# Side-chain swaps in a minibinder against a Cenarchaeum oxidoreductase

The target is a Gfo/Idh/MocA family oxidoreductase from an unclassified Cenarchaeum.

Target sequence, possibly one domain of the protein: MRTVLVGVGGWGKNHARVLHDTGTLTAICDADDTLAEQFGAQYKVPYYTDVQNMLYGESFDAAIVATPTKTHFQIGKMLLQSKKHLLLEKPFTYEPAEGRELQSMAKKAGVILTCGYIERFNPAIQTTRNIIQDKTHGDIALLEFHRESNIPVHIKDVGIIHDTAVHDIDTANWLFDQMPQVVFARAGHIRHTHEDFATVMLGYADNRTAILACNWLSPVRSRMFRAALTDAIITGDFITRHVQINDKTAPVTEGEPLKREIDSFLEAIKTNSEPVVTAHQAISVSEIAKAALLSSQRGVPIYLDLR

Starting binder, 68 residues: NEAEIARLEGEIQALKAEAIKIIKQLFAVLDAGDPGLEEEEAELVRQHRQVVDRIARKQIELARAKRQ

Here is the predicted structure of the unmutated complex.
């Protein structure tokens, strides 16, 4: 599977490494000529500074886009029009309507379209999901997520709900295997021009609930979750990947989340099957994030119909 | 009493559907970013708050009906 990477700065450099290590990296594209040339030389692949020129100059099957979110729609549109399989980094598109247009285009082109919600490939989350799906400990009722760090160096025009909380929104929807019916949120800012702390409540059917607490006010990074099942409490750490069921450690199969994500994307292409993260699921996370911000701004719960 | 519970549940579902419709319209207005839509935005916000308030009052009625 010949795969190109658009965007090699920041998180994108990790995609370049994994694609190279699996022998699938065909070309690199980045608007920064210095950066594109550097990574092209490092991995011994052609480099481009313009997506249209890459489409003319390269023969490839799939693309991964790790550029700023506001560029995802136009770049995605160009790639889907050329019938390329596509992975867009989270949070997919800036506006949900843009995401729906890309979804329609991918369907018409007969190509795979997915989103980089990487925590679905976190071994701790996969272990937790397997425990929940096993049903041995009953049904899941309550999810709690806690994320804190200092503000990321690349944050400029986005708050913590759209940048960070979207991971917990996606994970909550995946672990509950349903979409929330209502969102309530409180958010504010201390150091940033947008929200830099938030608490979001997602209400699901039968009073099932996810609580997401996040802030950019901590010098120490922490990413934890807790799931309450009928007959057990699961606790876990996204970073150390340690998982407990009550007082016992659960076995976790190690693996790099990004490699699992990329392997999953390539496998969906090979088998022409639905990707683990669907476009609908990614669009829904964006709608929930918008609803959470609106809830905080207006002081009211926001009811949703996301199926 | 079961008939009253069913009626209240139906009314709450209808109000939730109305709230969802208003939010979809509000997001469309906000996403357009058109200063000429400020009055429409304000009206949609007002309508949404009224519907949410009605849901809360009906939920109280439903809780009371279930205790009888």
């Amino acid at each position: 599977m010949r795969t190109v990477l658009v965007g090699v700065g920041g998180w994108g450099k990790n995609h370049a490494r994994v694609l190279h290590d699996t022998g699938t990296l065909t070309a690199i594209c980045d608007a920064d000529d210095t950066l594109a040339e550097q990574f092209g030389a490092q991995y011994k692949v052609p480099y481009y500074t313009d997506v249209q020129n890459m489409l003319y100059g390269e023969s490839f099957d799939a693309a991964i886009v790790a550029t700023p979110t506001k560029t995802h729609f136009q770049i995605g549109k160009m790639l889907l029009q050329s019938k390329k399989h596509l992975l867009l980094e989270k949070p997919f598109t800036y506006e949900p309507a843009e995401g729906r247009e890309l979804q329609s285009m991918a369907k018409k082109a007969g190509v795979i379209l997915t989103c980089g919600y990487i925590e679905r490939f976190n071994p701790a989350i996969q272990t937790t999901r397997n425990i929940i799906q096993d049903k041995t400990h009953g049904d899941i009722a309550l999810l709690e997520f806690h994320r804190e760090s200092n503000i990321p160096v690349h944050i400029k025009d986005v708050g913590i709900i759209h940048d960070t909380a979207v991971h917990d929104i996606d994970t909550a929807n995946w672990l509950f295997d349903q979409m929330p019916q209502v969102v309530f949120a409180r958010a504010g800012h201390i150091r940033h021009t947008h929200e830099d702390f938030a608490t979001v409540m997602l209400g699901y059917a039968d009073n099932r609930t996810a609580i997401l607490a996040c802030n950019w006010l901590s010098p120490v990074r922490s990413r934890m979750f807790r799931a309450a099942l009928t007959d057990a409490i699961i606790t876990g750490d996204f970073i150390t990947r340690h998982v407990q069921i009550n007082d016992k450690t659960a076995p976790v199969t190690e693996g790099e989340p990004l490699k699992r994500e990329i392997d999953s994307f390539l496998e969906a292409i090979k088998t022409n099957s639905e990707p683990v993260v669907t476009a609908h699921q990614a669009i829904s996370v964006s709608e929930i994030a918008k609803a959470a911000l609106l809830s905080s701004q207006r002081g009211v719960p926001i009811y949703l119909d996301l199926r | 009493n079961e008939a009253e519970i069913a009626r209240l549940e139906g009314e709450i579902q209808a109000l939730k559907a109305e709230a969802i419709k208003i939010i979809k319209q509000l997001f469309a207005v906000l996403d357009a970013g058109d200063p000429g839509l400020e009055e429409e935005e304000a009206e949609l916000v007002r309508q949404h708050r009224q519907v949410v308030d009605r849901i809360a009052r009906k939920q109280i009625e439903l809780a009371r009906a279930k205790r009888q």

All structures and binding changes here are computed predictions, not measurements made at the bench.

## Helix 1 against the target's 303–305 loop and Leu294 helix

Trial 1. Swap in Ile20→Thr and the design is predicted to end up a weaker binder. Ile20, on the binder's first helix, lies against target Tyr303, Leu304 and Asp305. With threonine, the complex has no reliable modelled arrangement. The smaller, more polar side chain probably covers this loop less well. The starting design remains the incumbent.

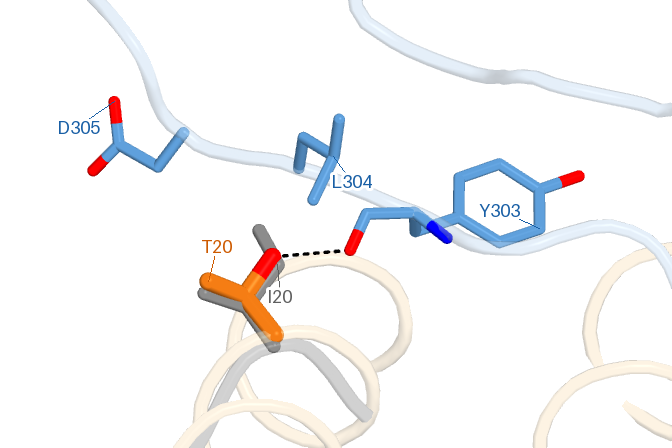
Ile20→Thr beside target Tyr303, Leu304 and Asp305, with the old side chain gray, the new one orange and target residues blue. Throughout, dashed lines are the polar contacts of just the one model drawn; only those that persist from model to model count as bonds in the text.

Trial 2. The complex with the Phe27→Tyr variant is predicted to hold together more tightly than the incumbent's. Phe27, further along helix 1, rests on target Lys290, Ala291 and Leu294. Tyrosine keeps the packing on Lys290 and Leu294, though not on Ala291. It adds a hydroxyl that could suit a partly polar surface, but no new contact in this model explains the gain. Tyr27 is carried forward.

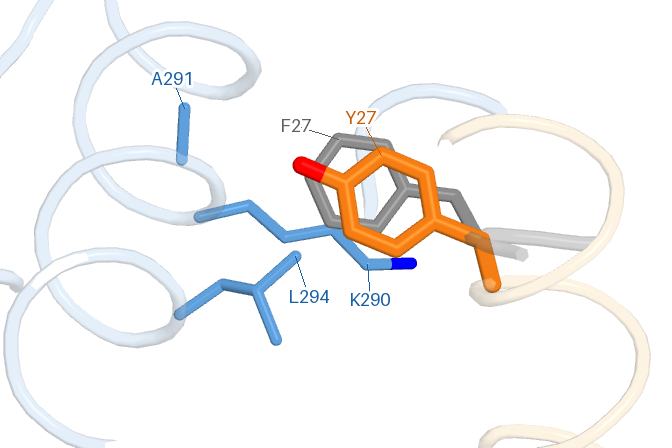
Phe27→Tyr with target Lys290, Ala291 and Leu294.

## Both helices along the target's 298–303 stretch

Trial 3. The His48→Ile variant's predicted binding underperforms the incumbent's. His48, on helix 2, only grazes target Val300, Pro301 and Ile302, whereas isoleucine settles against Val300. Elsewhere, binder Ala19 comes to rest on target Tyr303, and binder Asp31 is no longer close to the like-charged target Glu95. These changes look harmless or helpful, so the contacts leave the loss unexplained. His48 stays.

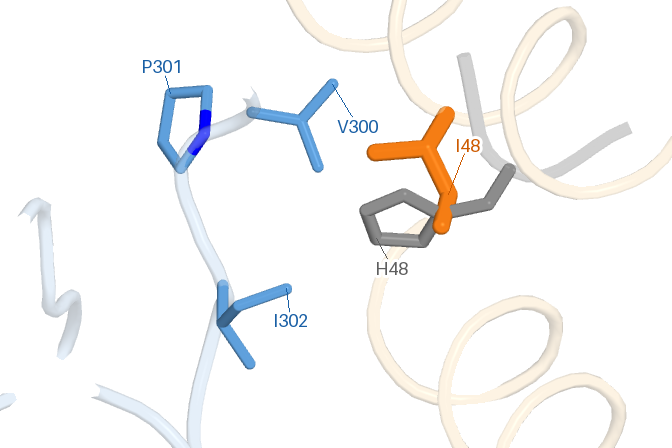
His48→Ile with target Val300, Pro301 and Ile302.

Trial 4. Swapped into the incumbent, Lys16→Glu severely impairs predicted binding. Lys16, on helix 1, packs against the ring of target Tyr303, and the glutamate variant cannot be placed on the target with confidence. Lysine offers an aromatic ring both a long hydrocarbon stem and a positive tip. Glutamate shortens the stem and reverses the charge, and either could matter. The swap is dropped.

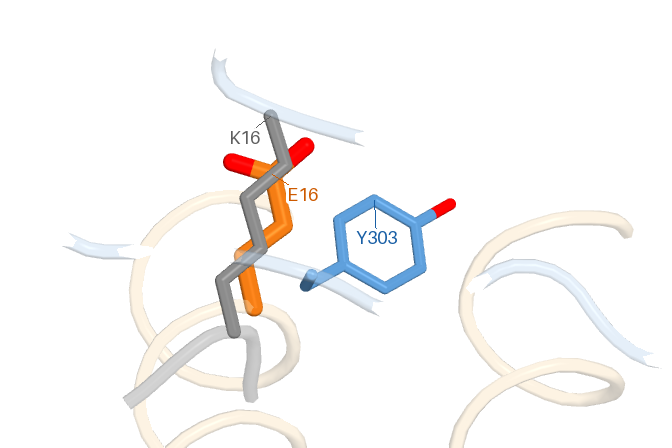
Lys16→Glu with target Tyr303.

Trial 5. For Arg49→Lys, the predicted effect on binding is about neutral. Arg49, on helix 2, donates a hydrogen bond to the backbone of target Arg298. Lysine gives that up and leans on target Val300. The new packing may offset the lost bond, or the bond may contribute little. The incumbent keeps Arg49.

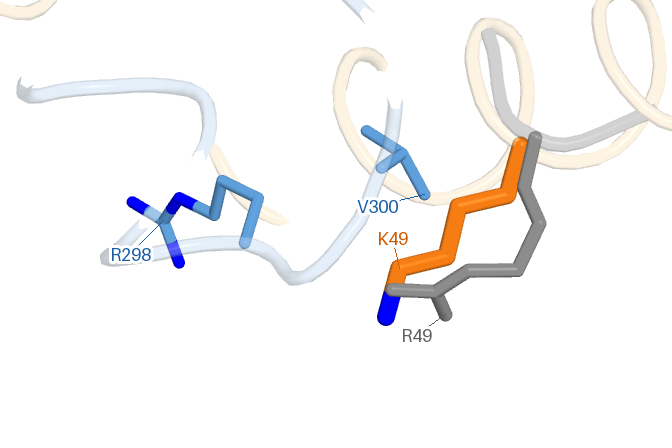
Arg49→Lys with target Arg298 and Val300.

Trial 6. Put in Lys16→Leu and the design is expected to bind much more weakly. The lysine's packing on target Tyr303 again gives way to an uncertain placement of the binder. Leucine brings no negative charge, so repulsion cannot account for both results at this position. Lysine's reach, its positive charge or both seem to be needed, and it stays.

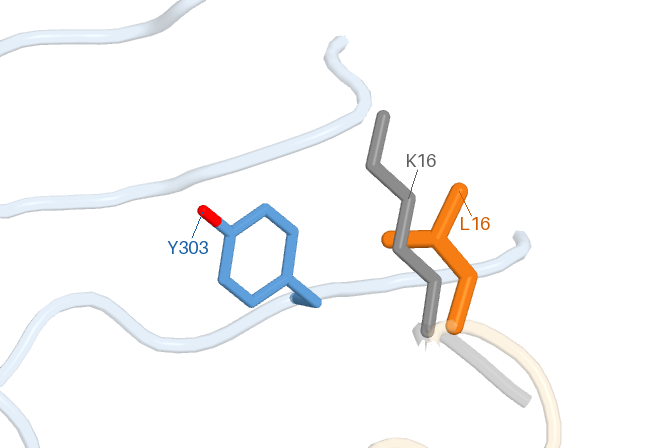
Lys16→Leu with target Tyr303.

## The patch around target Lys290

Trial 7. The Tyr27→Glu variant is predicted to bind far less tightly than the incumbent. Tyr27 lies on target Lys290 and Leu294, while glutamate yields no trustworthy model of the complex. An acid might seem a natural partner for Lys290, but this position apparently depends on a broad ring covering the lysine's stem and the leucine. Tyr27 is retained.

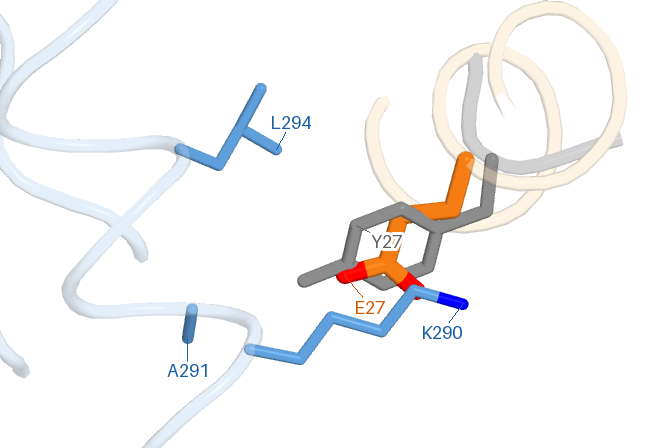
Tyr27→Glu with target Lys290, Ala291 and Leu294.

Trial 8. In predicted binding, Asp31→Ser falls short of the incumbent. Asp31, on helix 1, forms a salt bridge with target Lys290 while sitting near the negatively charged target Glu95. Serine makes no lasting contact with the target. The swap removes a possible repulsion along with the bridge, and the net loss suggests that the bridge matters more. Asp31 stays.

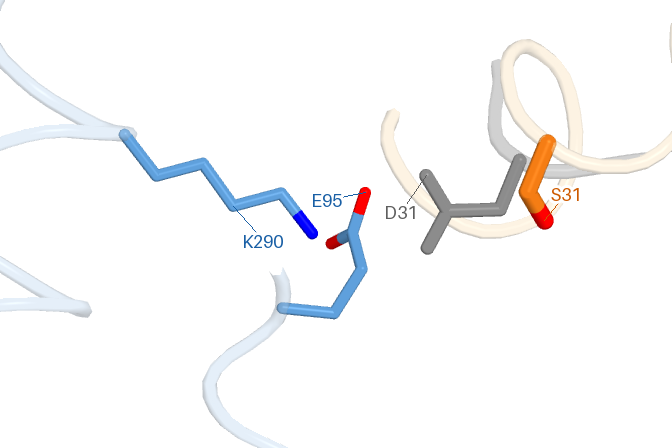
Asp31→Ser with target Glu95 and Lys290.

## Beside target Tyr303, Arg298 and Ile302

Trial 9. Introduced into the incumbent, Ala19→Val sharply reduces predicted binding. Ala19, on helix 1, just brushes target Tyr303, and with valine the binder's position becomes uncertain. Valine's branched side chain may crowd the tyrosine or the binder's own neighboring residues, and it also favors a helix less than alanine does. The swap is discarded.

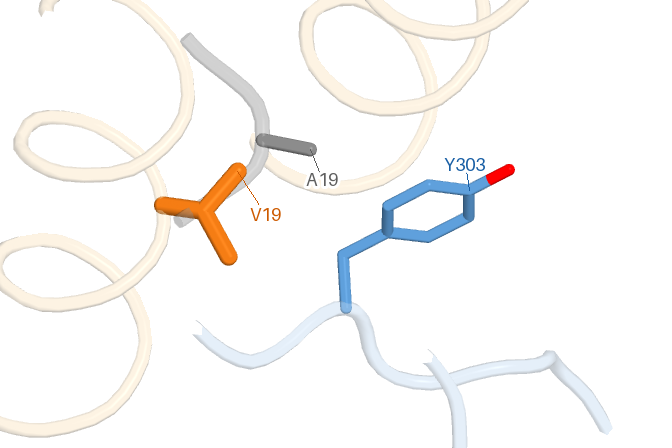
Ala19→Val with target Tyr303.

Trial 10. The computed effect of Glu41→Tyr is unfavorable for binding. Glu41, on helix 2, makes a salt bridge with target Arg298. Tyrosine hydrogen-bonds to that arginine and packs against it, but binder Leu26 loses its contact with target Leu294. The lost charge pairing, the lost packing or both probably outweigh what the ring adds. Glu41 is kept.

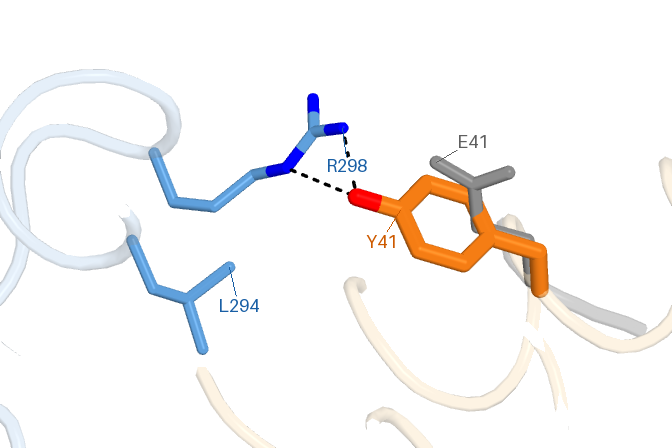
Glu41→Tyr with target Leu294 and Arg298.

Trial 11. Swap in Ile23→Val and the design comes out a stronger binder in the prediction. In the incumbent, Ile23 on helix 1 touches target Leu294 and Ile302. Valine, one carbon smaller, keeps only the contact with Ile302. The shorter side chain may let the helix seat more comfortably, although the contacts alone do not show why it helps. Val23 joins Tyr27 in the new incumbent.

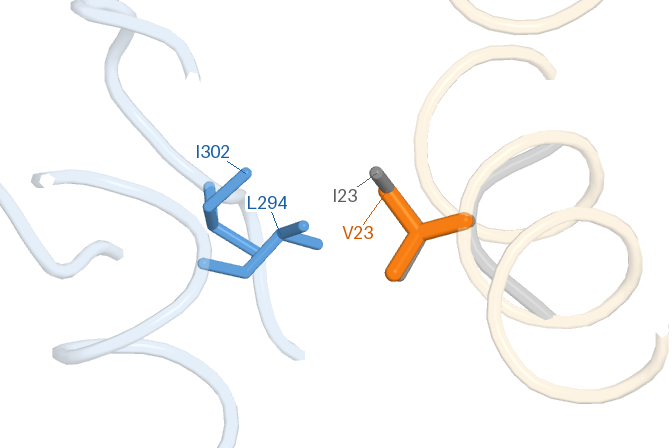
Ile23→Val with target Leu294 and Ile302.

## Helix 1 across target Lys290, Ala291 and Leu294

Trial 12. The complex with the Asp31→Ile variant is predicted to be much weaker than the incumbent's. Asp31 still pairs with target Lys290, and isoleucine leaves no dependable binding arrangement. Like serine, it cannot form the salt bridge. It also puts hydrophobic bulk beside a charged group, which may explain the steeper loss. Asp31 remains.

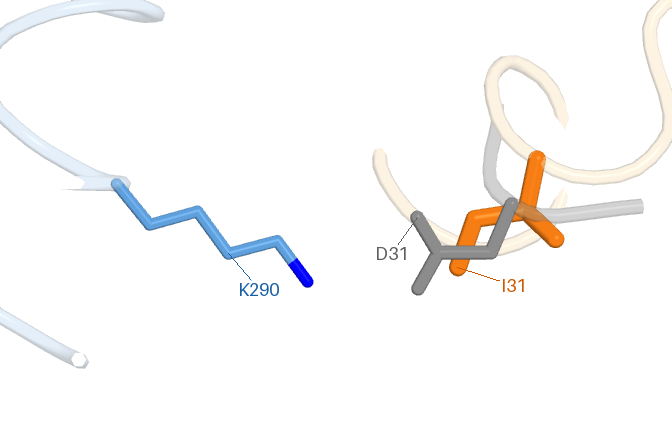
Asp31→Ile with target Lys290.

Trial 13. Modelled binding of the Tyr27→Phe variant lags far behind the incumbent's. In the present incumbent, Tyr27 packs on target Lys290 and Leu294 and also hydrogen-bonds to the backbone of target Ala291. Phenylalanine preserves the packing but lacks that bond. Since the two side chains differ only by a hydroxyl, this comparison points to the hydroxyl as the valuable feature, in line with trial 2. Tyr27 stays.

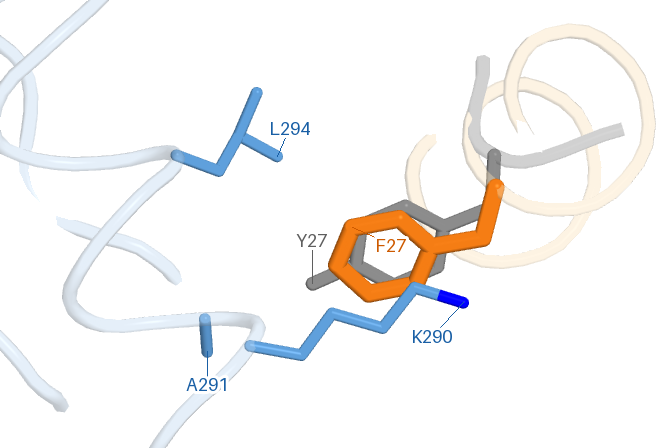
Tyr27→Phe with target Lys290, Ala291 and Leu294.

Trial 14. Placed in the incumbent, Leu26→Gln greatly weakens predicted binding. Leu26, on helix 1, packs against target Leu294, whereas glutamine only skims Leu294 and Arg298. Binder Tyr27 also loses its hydrogen bond to the backbone of target Ala291. The leucine pairing therefore seems both to bury hydrophobic surface and to help position the neighboring tyrosine. Leu26 is retained.

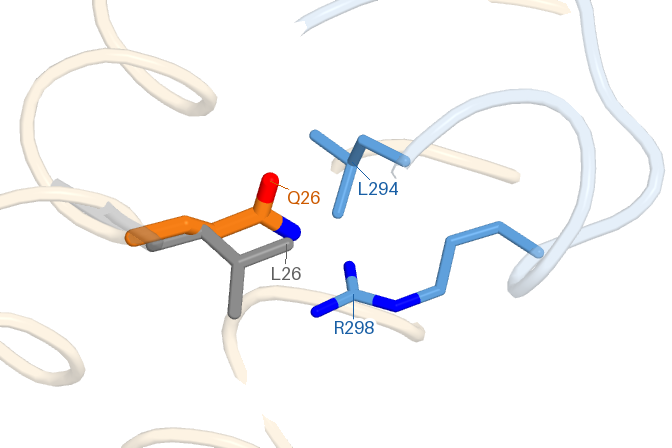
Leu26→Gln with target Leu294 and Arg298.

## Target Arg298, Lys290 and Tyr303 revisited

Trial 15. For Val45→Asp, the predicted effect on binding is favorable. Val45, a turn along helix 2 from Glu41, rests against target Arg298. Aspartate maintains that packing and adds a salt bridge. The arginine's positive group can engage more than one carboxylate, so the extra charge pairing is the likely source of the gain. Asp45 is carried into the incumbent alongside Val23 and Tyr27.

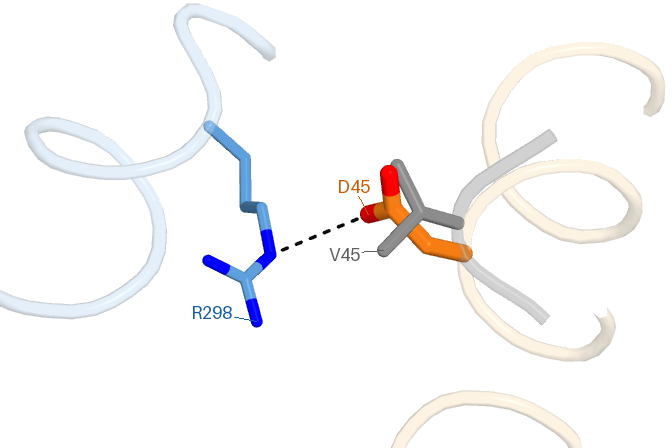
Val45→Asp with target Arg298.

Trial 16. Bring in Tyr27→Val and the design is expected to be a far weaker binder. Tyrosine's packing on target Lys290 and Leu294 and its bond to the Ala291 backbone shrink to a glancing touch on Lys290. Valine is hydrophobic, but seems too short to span this patch and has no side-chain hydrogen bond donor. The incumbent keeps Tyr27.

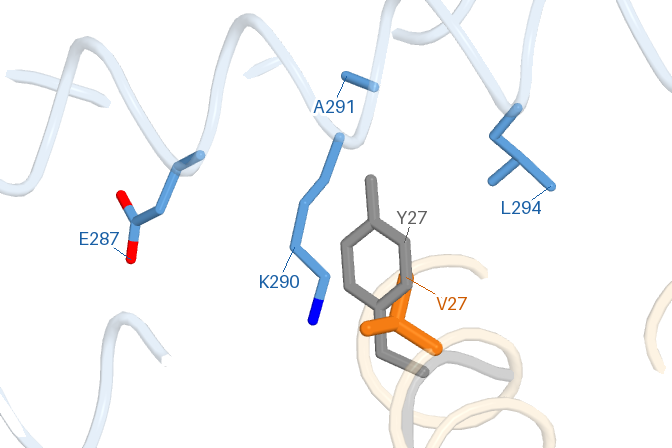
Tyr27→Val with target Glu287, Lys290, Ala291 and Leu294.

Trial 17. The Ala19→Ser variant is predicted to bind about as tightly as the incumbent. Serine, like alanine, makes only faint contact with target Tyr303. Set against the valine result, this suggests that position 19 is more sensitive to bulk or branching than to polarity. Ala19 stays.

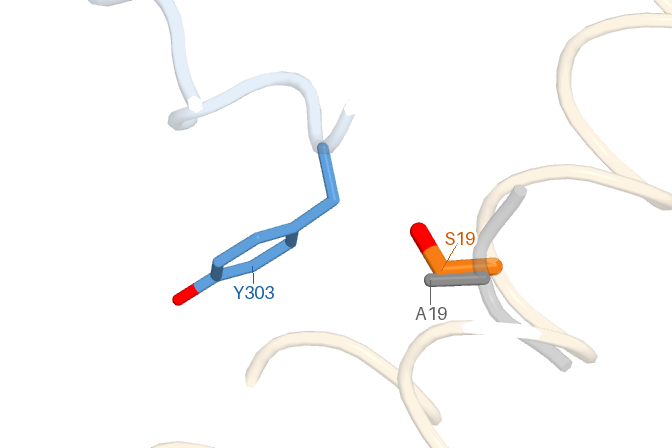
Ala19→Ser with target Tyr303.

## The resulting design and the target's preferences

The best design overall carries Ile23→Val + Phe27→Tyr + Val45→Asp. It is predicted to bind far better than the starting design, and its interface is modelled with confidence.

Final binder: NEAEIARLEGEIQALKAEAIKIVKQLYAVLDAGDPGLEEEEAELDRQHRQVVDRIARKQIELARAKRQ

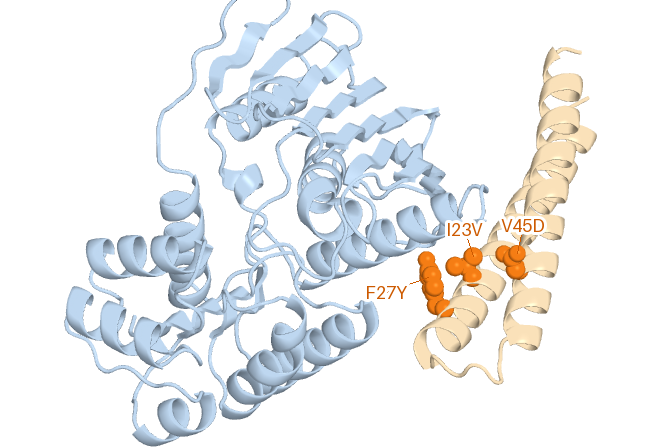
The whole final complex, with the target pale blue, the binder pale orange and the side chains that differ from the start as orange spheres.

On the target's 290–294 patch, the predictions favor a binder with tyrosine at 27, whose ring covers Lys290 and Leu294 while its hydroxyl reaches the Ala291 backbone. Next to it, they favor leucine at 26 against target Leu294 and aspartate at 31 paired with target Lys290. Target Arg298 is best met by acidic side chains at binder positions 41 and 45.

Along the target's 301–305 loop, the predictions favor valine over isoleucine at binder position 23, isoleucine over threonine at 20, and the long, positive lysine at 16. Position 19 should stay small, with alanine or serine. Binder position 48 does better with histidine than isoleucine, and 49 accepts arginine or lysine. Binder Val52 and Ile55 rest on target Pro301 and Tyr303 respectively, but are untested.

The predictions argue against removing the ring or hydroxyl at binder position 27, putting polar side chains at 20 or 26, giving up the charges at 16, 31 or 41, and adding branched bulk at 19.